# Mutating a nanobody against a YbjN domain-containing protein

The target was a YbjN domain-containing protein from Pseudomonadota. Its site comprised several β-strands, a helix near the C-terminus and the adjoining loops.

Target sequence: MDSSDFIQVSDLRSLDKAIRKLGIEAIEGVENGVPVLTVTIGRTLFMATIHNQCLKLMYRLRESDQPGGVDFSNKWNMYNFMGTLIPFTDGYAMKHETLVSNGIVAGNLKDTLTCFAQSISKFQNEWFTLTT

Starting nanobody sequence: QVQLAESGGGLVQAGGSLRLSCAASGRAFIIIYMGWFRQAPGKERDFVAGINWDDGDTYYADSVKGRFTITRDNYKNTLYLQMDSLKPEDTAVYYCKGIAQGRGSFESYTVWGQGTLVTVSS

In silico complex, binder last:
């Protein structure tokens, strides 16, 4: 797949095919009874799916002993490009959503997945070093 | 899931040294990050040192820089903390913390060890 190729990613099957053609590992999974992909880049895993003509990416960090920090999340969202951080009572989710109703350039799909993986790694590093 | 087991704590004189270990064990897991926290009586649990398991980058709290060294053994899934030039202020329960992920899961999770007591007498 050439990085300049324009591709249609209208459903999970076409997304899976596109991701694999980019040389990125993806495994079919299920989230709340709905089929999704688990994408692997380096040691980072995240969910990818197509819903309402959007490419949706998601990652979860589950904390065993504390809720997600609102102040940390607000600061993250101010200063980080890829991945909106959402605090929960048992940790965090990071998400990124973009419209693909008219397709996507293959290089932009690759960059989106890669940047989201990089944001996950950055978040894990910044979160882990926080004083509780 | 993964379990963390610390060892190497004890009583030591000020100026002395100790080496802590934390072994990660379990089935079908990947370590993402590991590190050490400590909690002195009546205080909050504070970050001490951490290591990114993928690239080996290390991070230290200012209070321990130059005195403590964090290392890992990727093959044994074991984290180490070499503590030199110990001070009475280093007295605390030391906890191993990890971020781990199950194979095929987009969800990672934190895990804590039970803690090991380090007492530095003056």
């Amino acid at each position: 797949m050439d990085s300049s190729d324009f591709i249609q990613v209208s459903d999970l099957r076409s997304l899976d095919k596109a991701i694999r053609k980019l040389g990125i590992e993806a495994i079919e999974g299920v989230e709340n009874g709905v089929p999704v992909l688990t994408v692997t880049i380096g040691r980072t895993l995240f969910m990818a799916t197509i819903h309402n003509q959007c490419l949706k990416l998601m990652y979860r960090l589950r904390e065993s002993d504390q809720p997600g920090g609102v102040d940390f999340s607000n600061k993250w969202n101010m200063y980080n490009f890829m991945g909106t951080l959402i605090p929960f009572t048992d940790g965090y989710a990071m998400k990124h959503e973009t419209l693909v109703s008219n397709g996507i350039v293959a290089g932009n799909l690759k960059d989106t997945l890669t940047c989201f993986a990089q944001s996950i790694s950055k978040f894990q590093n910044e979160w882990f070093t926080l004083t509780t | 899931q993964v379990q963390l087991a610390e060892s190497g704590g004890g009583l030591v004189q000020a100026g002395g040294s100790l080496r802590l270990s934390c072994a990660a064990s379990g089935r079908a897991f990947i370590i993402i990050y590991m590190g050490w926290f400590r909690q002195a009586p009546g205080k909050e649990r504070d970050f001490v040192a951490g290591i990114n398991w993928d690239d080996g980058d290390t991070y230290y709290a200012d209070s321990v820089k130059g005195r403590f060294t964090i290392t890992r053994d990727n093959y044994k899934n074991t984290l180490y903390l070499q503590m030199d030039s110990l001070k009475p202020e280093d007295t605390a329960v030391y906890y191993c913390k990890g971020i781990a992920q199950g194979r095929g899961s987009f969800e990672s999770y934190t895990v804590w060890g039970q803690g090991t007591l380090v007492t530095v007498s003056s």

All structures and effects on binding came from a prediction model, and none was measured. Residues are numbered sequentially along each chain, without an antibody numbering scheme. Each mutant was made from, and compared with, the reference: the best design up to that point.

## F106Y

F106Y was predicted to leave the complex about as stable as before. In the binder's CDR3, Phe106 packed against the target's Glu31, Phe46, Met47 and Met58, and its backbone hydrogen-bonded to that of Arg60. Tyrosine kept the packing and added a hydrogen bond to Glu31, but the backbone bond disappeared. The gain and loss may have cancelled, and phenylalanine stayed.

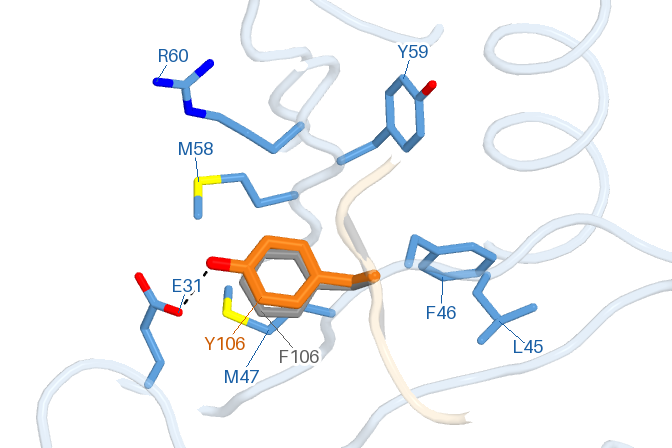
F106Y, with the old side chain in gray, the new one in orange and target residues, including Glu31, Phe46, Met47 and Met58, in blue. Only one of the repeated predictions is pictured each time, with dashes for its possible hydrogen bonds; the text goes by what most predictions agree on, which may be fewer bonds.

## S108L

In the model, S108L seemed to hurt binding severely. Ser108 of CDR3 had hydrogen-bonded to the target's Tyr59 and paired with the backbone of Arg60 and Arg62. The mutant could not be placed reliably on the target, so its contacts could not be read. A bulky side chain without a hydroxyl plausibly suited this polar spot poorly, and the mutation was dropped.

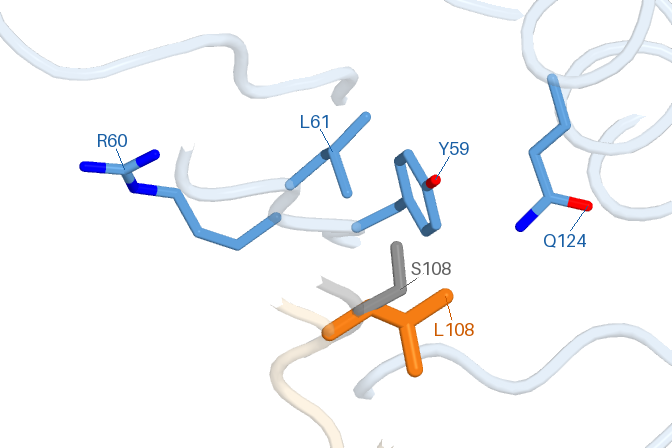
S108L beside the target's Tyr59, Arg60, Leu61 and Gln124.

## E107V

Predicted engagement of the target intensified with E107V. The binder's Glu107, in CDR3, had packed against the target's Arg60 and Arg62 and formed a salt bridge with the latter. Valine kept the packing without the salt bridge. Exposed charge pairs often contribute little, and a β-branched residue may have favored the extended backbone with which this stretch met the target's strand. This mutant became the reference.

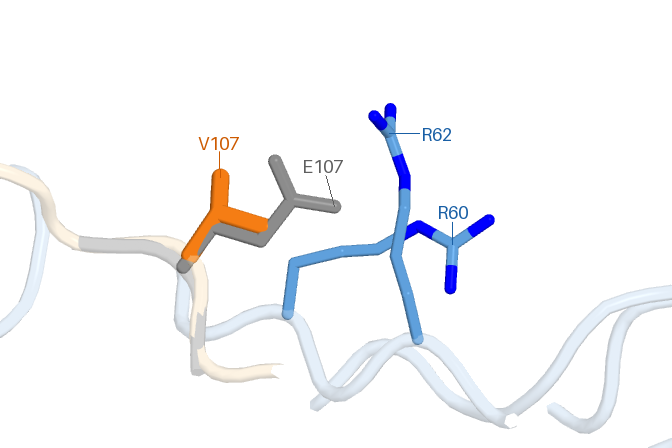
E107V with the target's Arg60 and Arg62.

## M34Q/Y59W

The model suggested that M34Q/Y59W left affinity roughly where it was. Binder position 34, in CDR1, only grazed the target's Phe128 with either side chain. In CDR2, tryptophan packed against the target's Asn125, which the binder's Tyr59 had only brushed in this reference. The binder's Lys97 also gained a hydrogen bond to the backbone of Phe128. These additions brought no clear benefit, and neither mutation was kept.

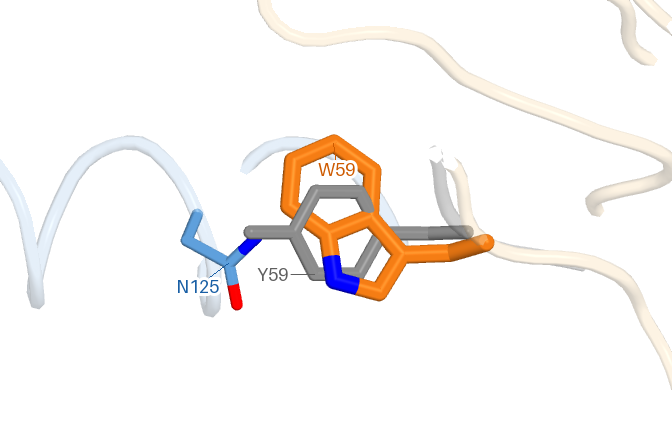
Y59W next to the target's Asn125.

## T110V

For the T110V mutant, predicted binding improved. Thr110 of CDR3 had hydrogen-bonded to the target's Glu63 and the backbone of Ser64. Valine gave up those bonds, kept the backbone pairing with Arg62 and packed against Leu61, Glu63 and Trp127. Elsewhere, the binder's Trp112 gained a hydrogen bond to the target's Glu63, and its Ile31 one to Arg43.

Valine has nearly the shape of threonine, with a methyl in place of the hydroxyl. The result therefore suggested that a compact nonpolar group suited the surface formed by Leu61 and Trp127. T110V was carried forward.

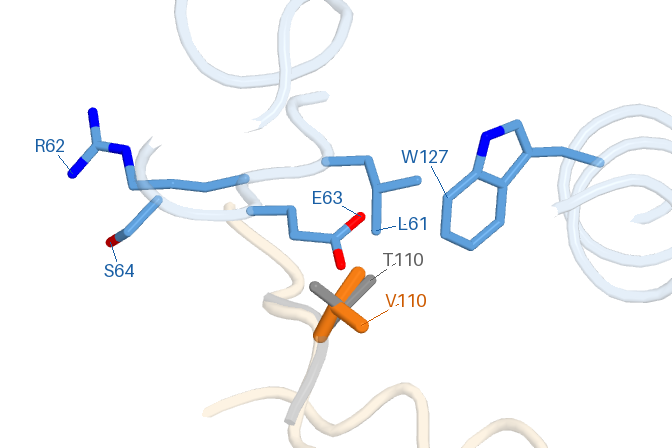
T110V among the target's Leu61, Arg62, Glu63, Ser64 and Trp127.

## I99L/Y109R

I99L/Y109R was predicted to destabilize the complex. Both positions lay in CDR3. Ile99 had packed against the target's Gln124, Trp127 and Phe128, whereas leucine traded Phe128 for Leu61, a contact that the binder's Val110 lost. Tyr109 had hardly met the target, but arginine brought a positive charge up against the target's Arg62. Repulsion, altered packing or both could have been responsible, and the pair was discarded.

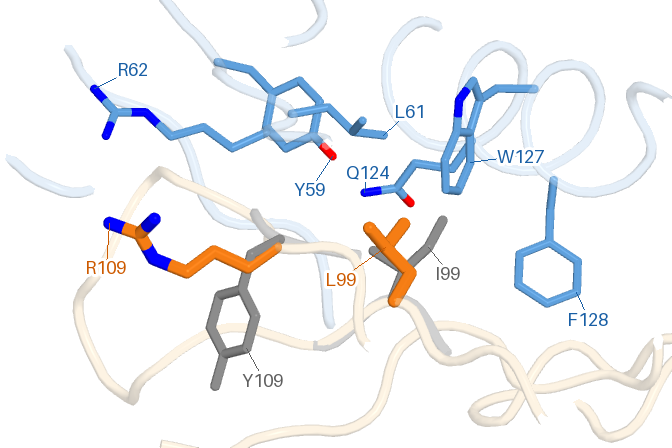
I99L/Y109R with the target's Leu61, Arg62, Gln124, Trp127 and Phe128.

## N52S

N52S seemed to hurt binding in the prediction. Asn52 of CDR2 made only glancing contact with the target's Ser121, and serine made no lasting contact at all. So small a change at the interface did not explain the outcome. Asparagine was retained.

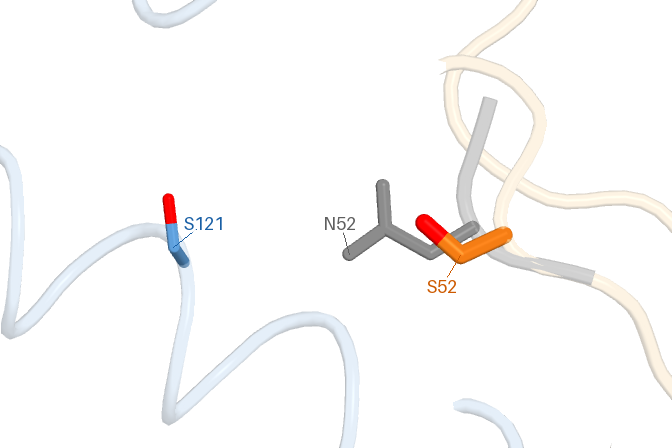
N52S near the target's Ser121.

## S108D/Y109D

Modelled engagement of the target grew stronger with S108D/Y109D. In CDR3, Asp108 preserved the serine's hydrogen bond to the target's Tyr59 and its backbone pairing with Arg60 and Arg62. It lost packing against Leu61 but added a hydrogen bond to Gln124, linking the target's strand and helix. Asp109 replaced a loosely touching tyrosine with a salt bridge to Arg62.

An acid beside Arg62 made electrostatic sense, especially as the mutant with arginine there had fared worse. Neither aspartate was tested alone, however, so the credit belonged to the pair. Both entered the reference.

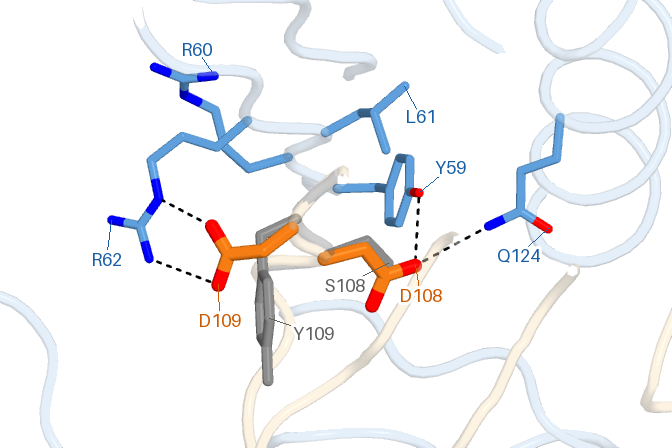
S108D/Y109D with the target's Tyr59, Arg60, Arg62 and Gln124.

## N52T/V107P

The model suggested that N52T/V107P lowered affinity. In this reference the binder's Asn52 hydrogen-bonded to the target's Asn125, whereas threonine had no stable contact. Pro107 packed against the target's Arg60 and Arg62 as valine had. However, the binder's Phe106 lost the target's Glu31, and its framework residues Phe37 and Asp46 lost Thr129 and Thr131, respectively. The missing hydrogen bond or proline's constraint on the CDR3 backbone might have unsettled the fit. Neither mutation was kept.

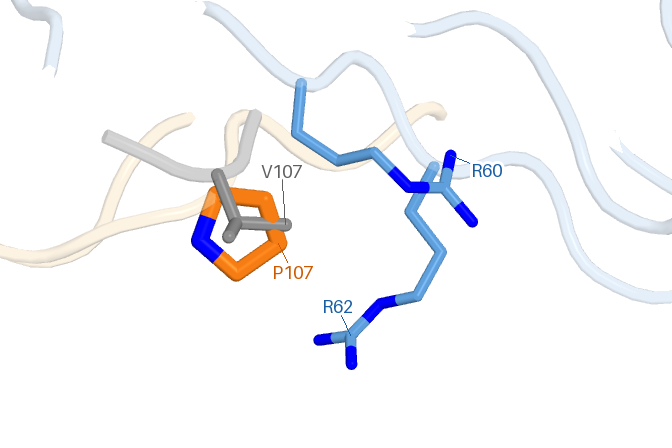
V107P against the target's Arg60 and Arg62.

## G35I

For the G35I mutant, predicted binding deteriorated sharply. Gly35, at the end of CDR1, had lain just within reach of the target's Phe128, and isoleucine packed directly against that ring. New contacts with the target's Gln124 and Thr132 appeared, but the binder's Phe37 lost Phe128 and Thr129, and its Glu44 lost Thr131. The added bulk probably occupied room that Phe128 needed to settle against the framework. Glycine stayed.

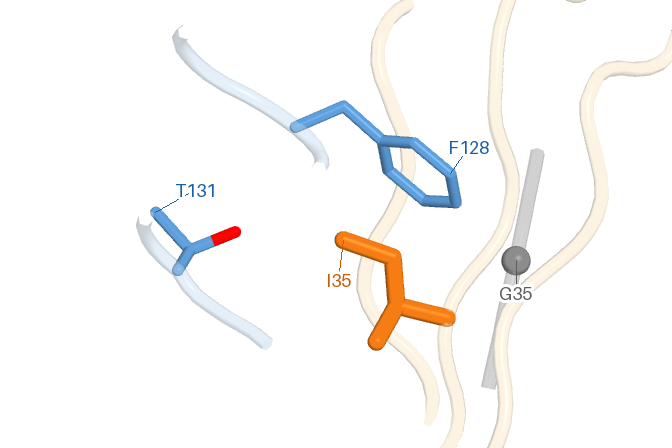
G35I with the target's Phe128 and Thr131.

## V107P/D108T

V107P/D108T was predicted to destabilize the complex greatly. Pro107 again packed against the target's Arg60 and Arg62. Thr108 kept the backbone pairing and the hydrogen bond to the target's Tyr59, and added one to the backbone of Arg60, but no longer bonded to Gln124. The binder's Phe106 lost its own backbone bond to Arg60, and framework contacts with the target's Thr131 fell away.

Both mutants containing Pro107 had fared poorly, which cast suspicion on proline without isolating its effect. The reference stood.

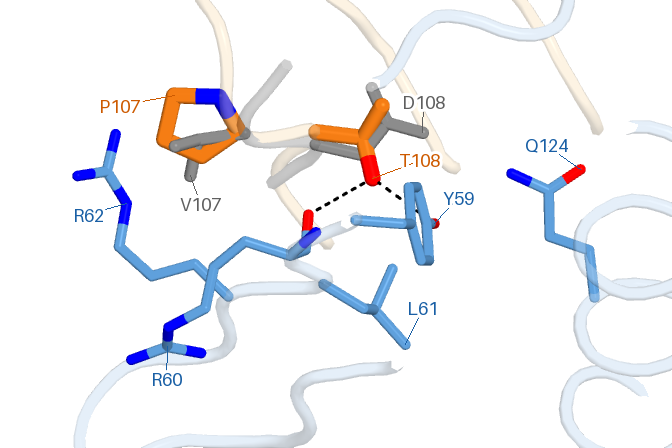
V107P/D108T with the target's Tyr59, Arg60, Arg62 and Gln124.

## Y33I

Y33I seemed to help binding in the model. Tyr33 of CDR1 had packed against Asn125 and Phe128 on the target's helix. Isoleucine kept those contacts and also reached Gln124, although the binder's Asn52 lost its hydrogen bond to Asn125. A shorter, branched side chain may have nestled against the helix more closely than a flat ring could. This mutant became the reference.

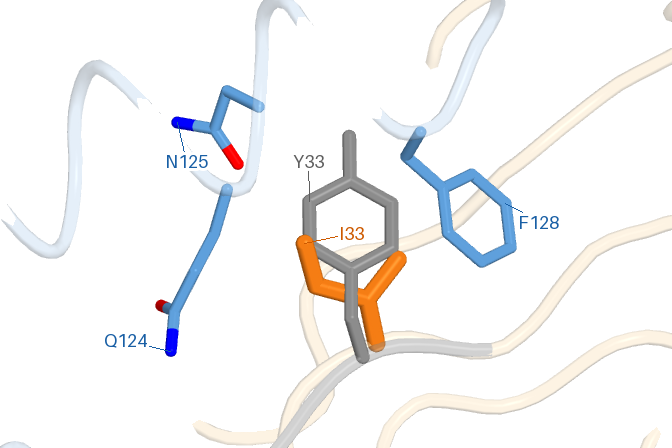
Y33I against the target's Gln124, Asn125 and Phe128.

## Q101V

Predicted engagement of the target waned with Q101V. Gln101 of CDR3 had packed against the target's Leu45, which valine scarcely reached. Length apparently mattered more here than hydrophobicity, since glutamine's methylene groups can provide nonpolar contact despite its polar tip. Glutamine was retained.

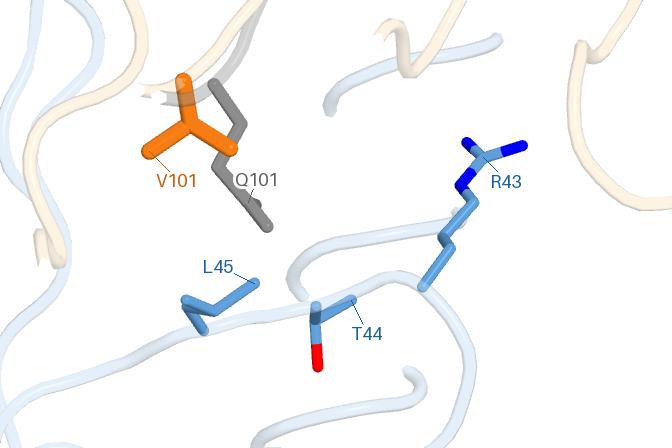
Q101V near the target's Arg43, Thr44 and Leu45.

## D108P

The model suggested that D108P left affinity far lower than before. Proline still packed against the target's Tyr59, but the aspartate's hydrogen bonds to Tyr59 and Gln124 vanished, as did the backbone pairing with Arg60 and Arg62. Proline has no amide hydrogen to donate, so it probably broke the pairing of CDR3 with the target's strand. A restored bond from the binder's Asn52 to the target's Asn125 did not compensate, and the mutation was dropped.

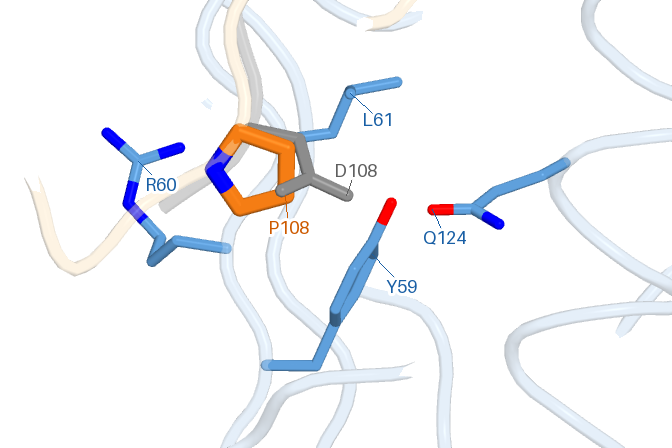
D108P beside the target's Tyr59, Arg60, Leu61 and Gln124.

## V110W

For the V110W mutant, computed binding fell steeply. Tryptophan kept valine's contacts with the target's Leu61, Arg62, Glu63 and Trp127, and extended to Gln66 and Tyr92. Meanwhile, the binder's framework residues Glu44, Arg45 and Asp46 lost their contacts with the target's Thr131 and Thr132. The large ring may have shifted the nanobody, gaining local contact at the expense of the target's C-terminal tail. Valine stayed.

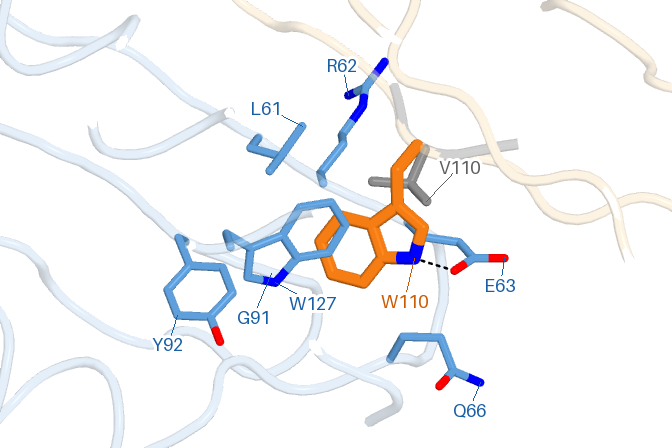
V110W among the target's Leu61, Glu63, Gln66, Tyr92 and Trp127.

## I30E

I30E was predicted to leave the complex essentially unchanged in stability. Neither isoleucine nor glutamate at this CDR1 position kept in contact with the target, which probably explained why the change in charge was tolerated. It was not carried forward.

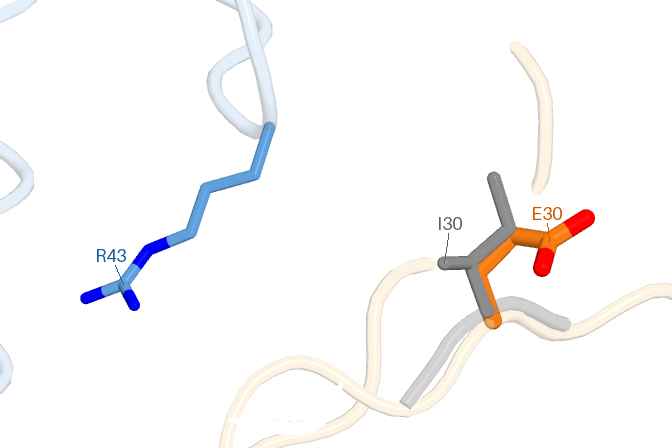
I30E, shown with the target's Arg43.

## D108L

In the prediction, D108L seemed to hurt binding. Leucine preserved the backbone pairing with the target's Arg60 and Arg62 and packed against its Leu45 and Tyr59, but could not hydrogen-bond to Tyr59 or Gln124. The binder's Ile33 and Ile99 also lost Gln124, and Ile33 lost Asn125. As with S108L, leucine did worse than a small polar residue, suggesting that backbone pairing alone did not satisfy this position. Aspartate was retained.

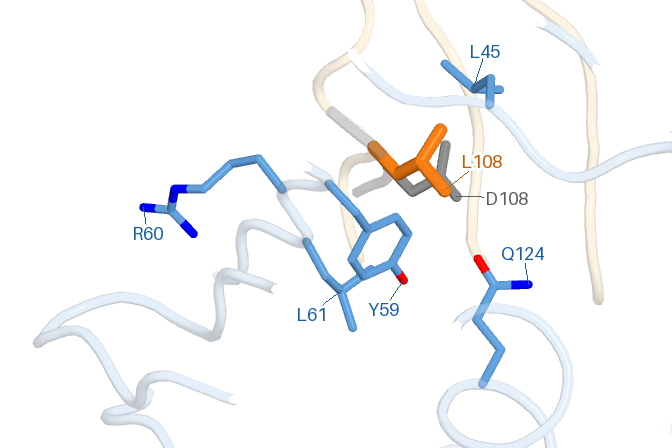
D108L with the target's Leu45, Tyr59, Arg60 and Gln124.

## N52T

Modelled engagement of the target persisted almost unchanged with N52T. The binder's Asn52 now only skimmed the target's Asn125. Threonine lightly touched Asn125 and Arg43, while the binder's Ile33 lost its packing against Asn125. This neutral result hinted that proline had been the problem in N52T/V107P, although Asn52 had then possessed a hydrogen bond to lose. The reference was unchanged.

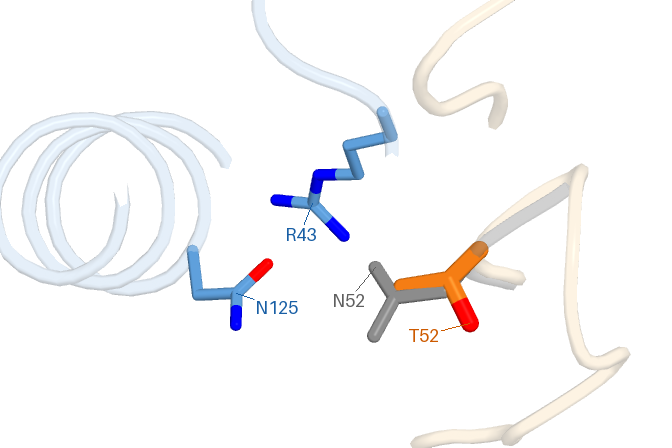
N52T near the target's Arg43 and Asn125.

## The final design

The best design overall carried Y33I/E107V/S108D/Y109D/T110V. It was predicted to bind far better than the starting nanobody, and its interface was modelled with confidence.

Final nanobody sequence: QVQLAESGGGLVQAGGSLRLSCAASGRAFIIIIMGWFRQAPGKERDFVAGINWDDGDTYYADSVKGRFTITRDNYKNTLYLQMDSLKPEDTAVYYCKGIAQGRGSFVDDVVWGQGTLVTVSS

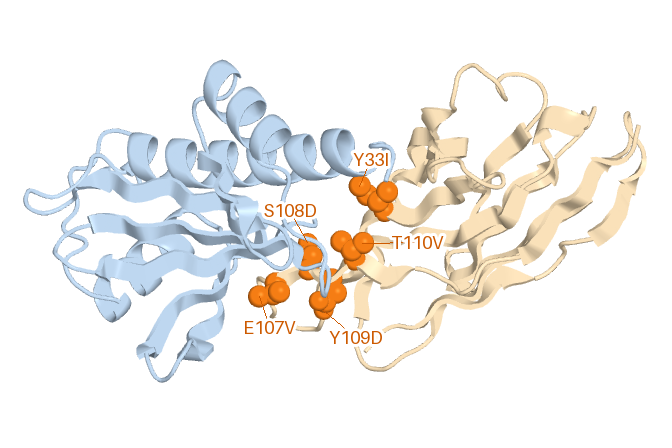
The final complex, with the target in pale blue, the binder in pale orange and the side chains that differ from the start as orange spheres.

## What this target wants from a binder

The predictions favored a CDR3 running along the target's strand, with binder positions 106, 108 and 110 pairing with the backbone of Arg60 and Arg62. At 106, phenylalanine and tyrosine served about equally against the target's Phe46, Met47 and Met58. Valine was preferred at 107, over the arginines, and at 110, against Leu61 and Trp127. Aspartates at 108 and 109 were favored together, the first bonding to the target's Tyr59 and Gln124 and the second to Arg62. Position 101 appeared to need enough length to reach the target's Leu45.

On the target's helix, the predictions favored nonpolar packing around Phe128, supplied by the binder's Ile33, Phe37, Phe47 and Ile99, with Gly35 leaving room. The binder's framework residues 44 to 46 held the target's Thr131 and Thr132, and several of the poorest mutants weakened that hold.

The predictions argued against bulk at binder position 35, tryptophan at 110, serine at 52, and leucine or proline at 108. Proline at 107 and arginine at 109 were also suspect, though seen only in double mutants. Added contact was no guarantee of better predicted binding, particularly when it came at the cost of contacts elsewhere on the site.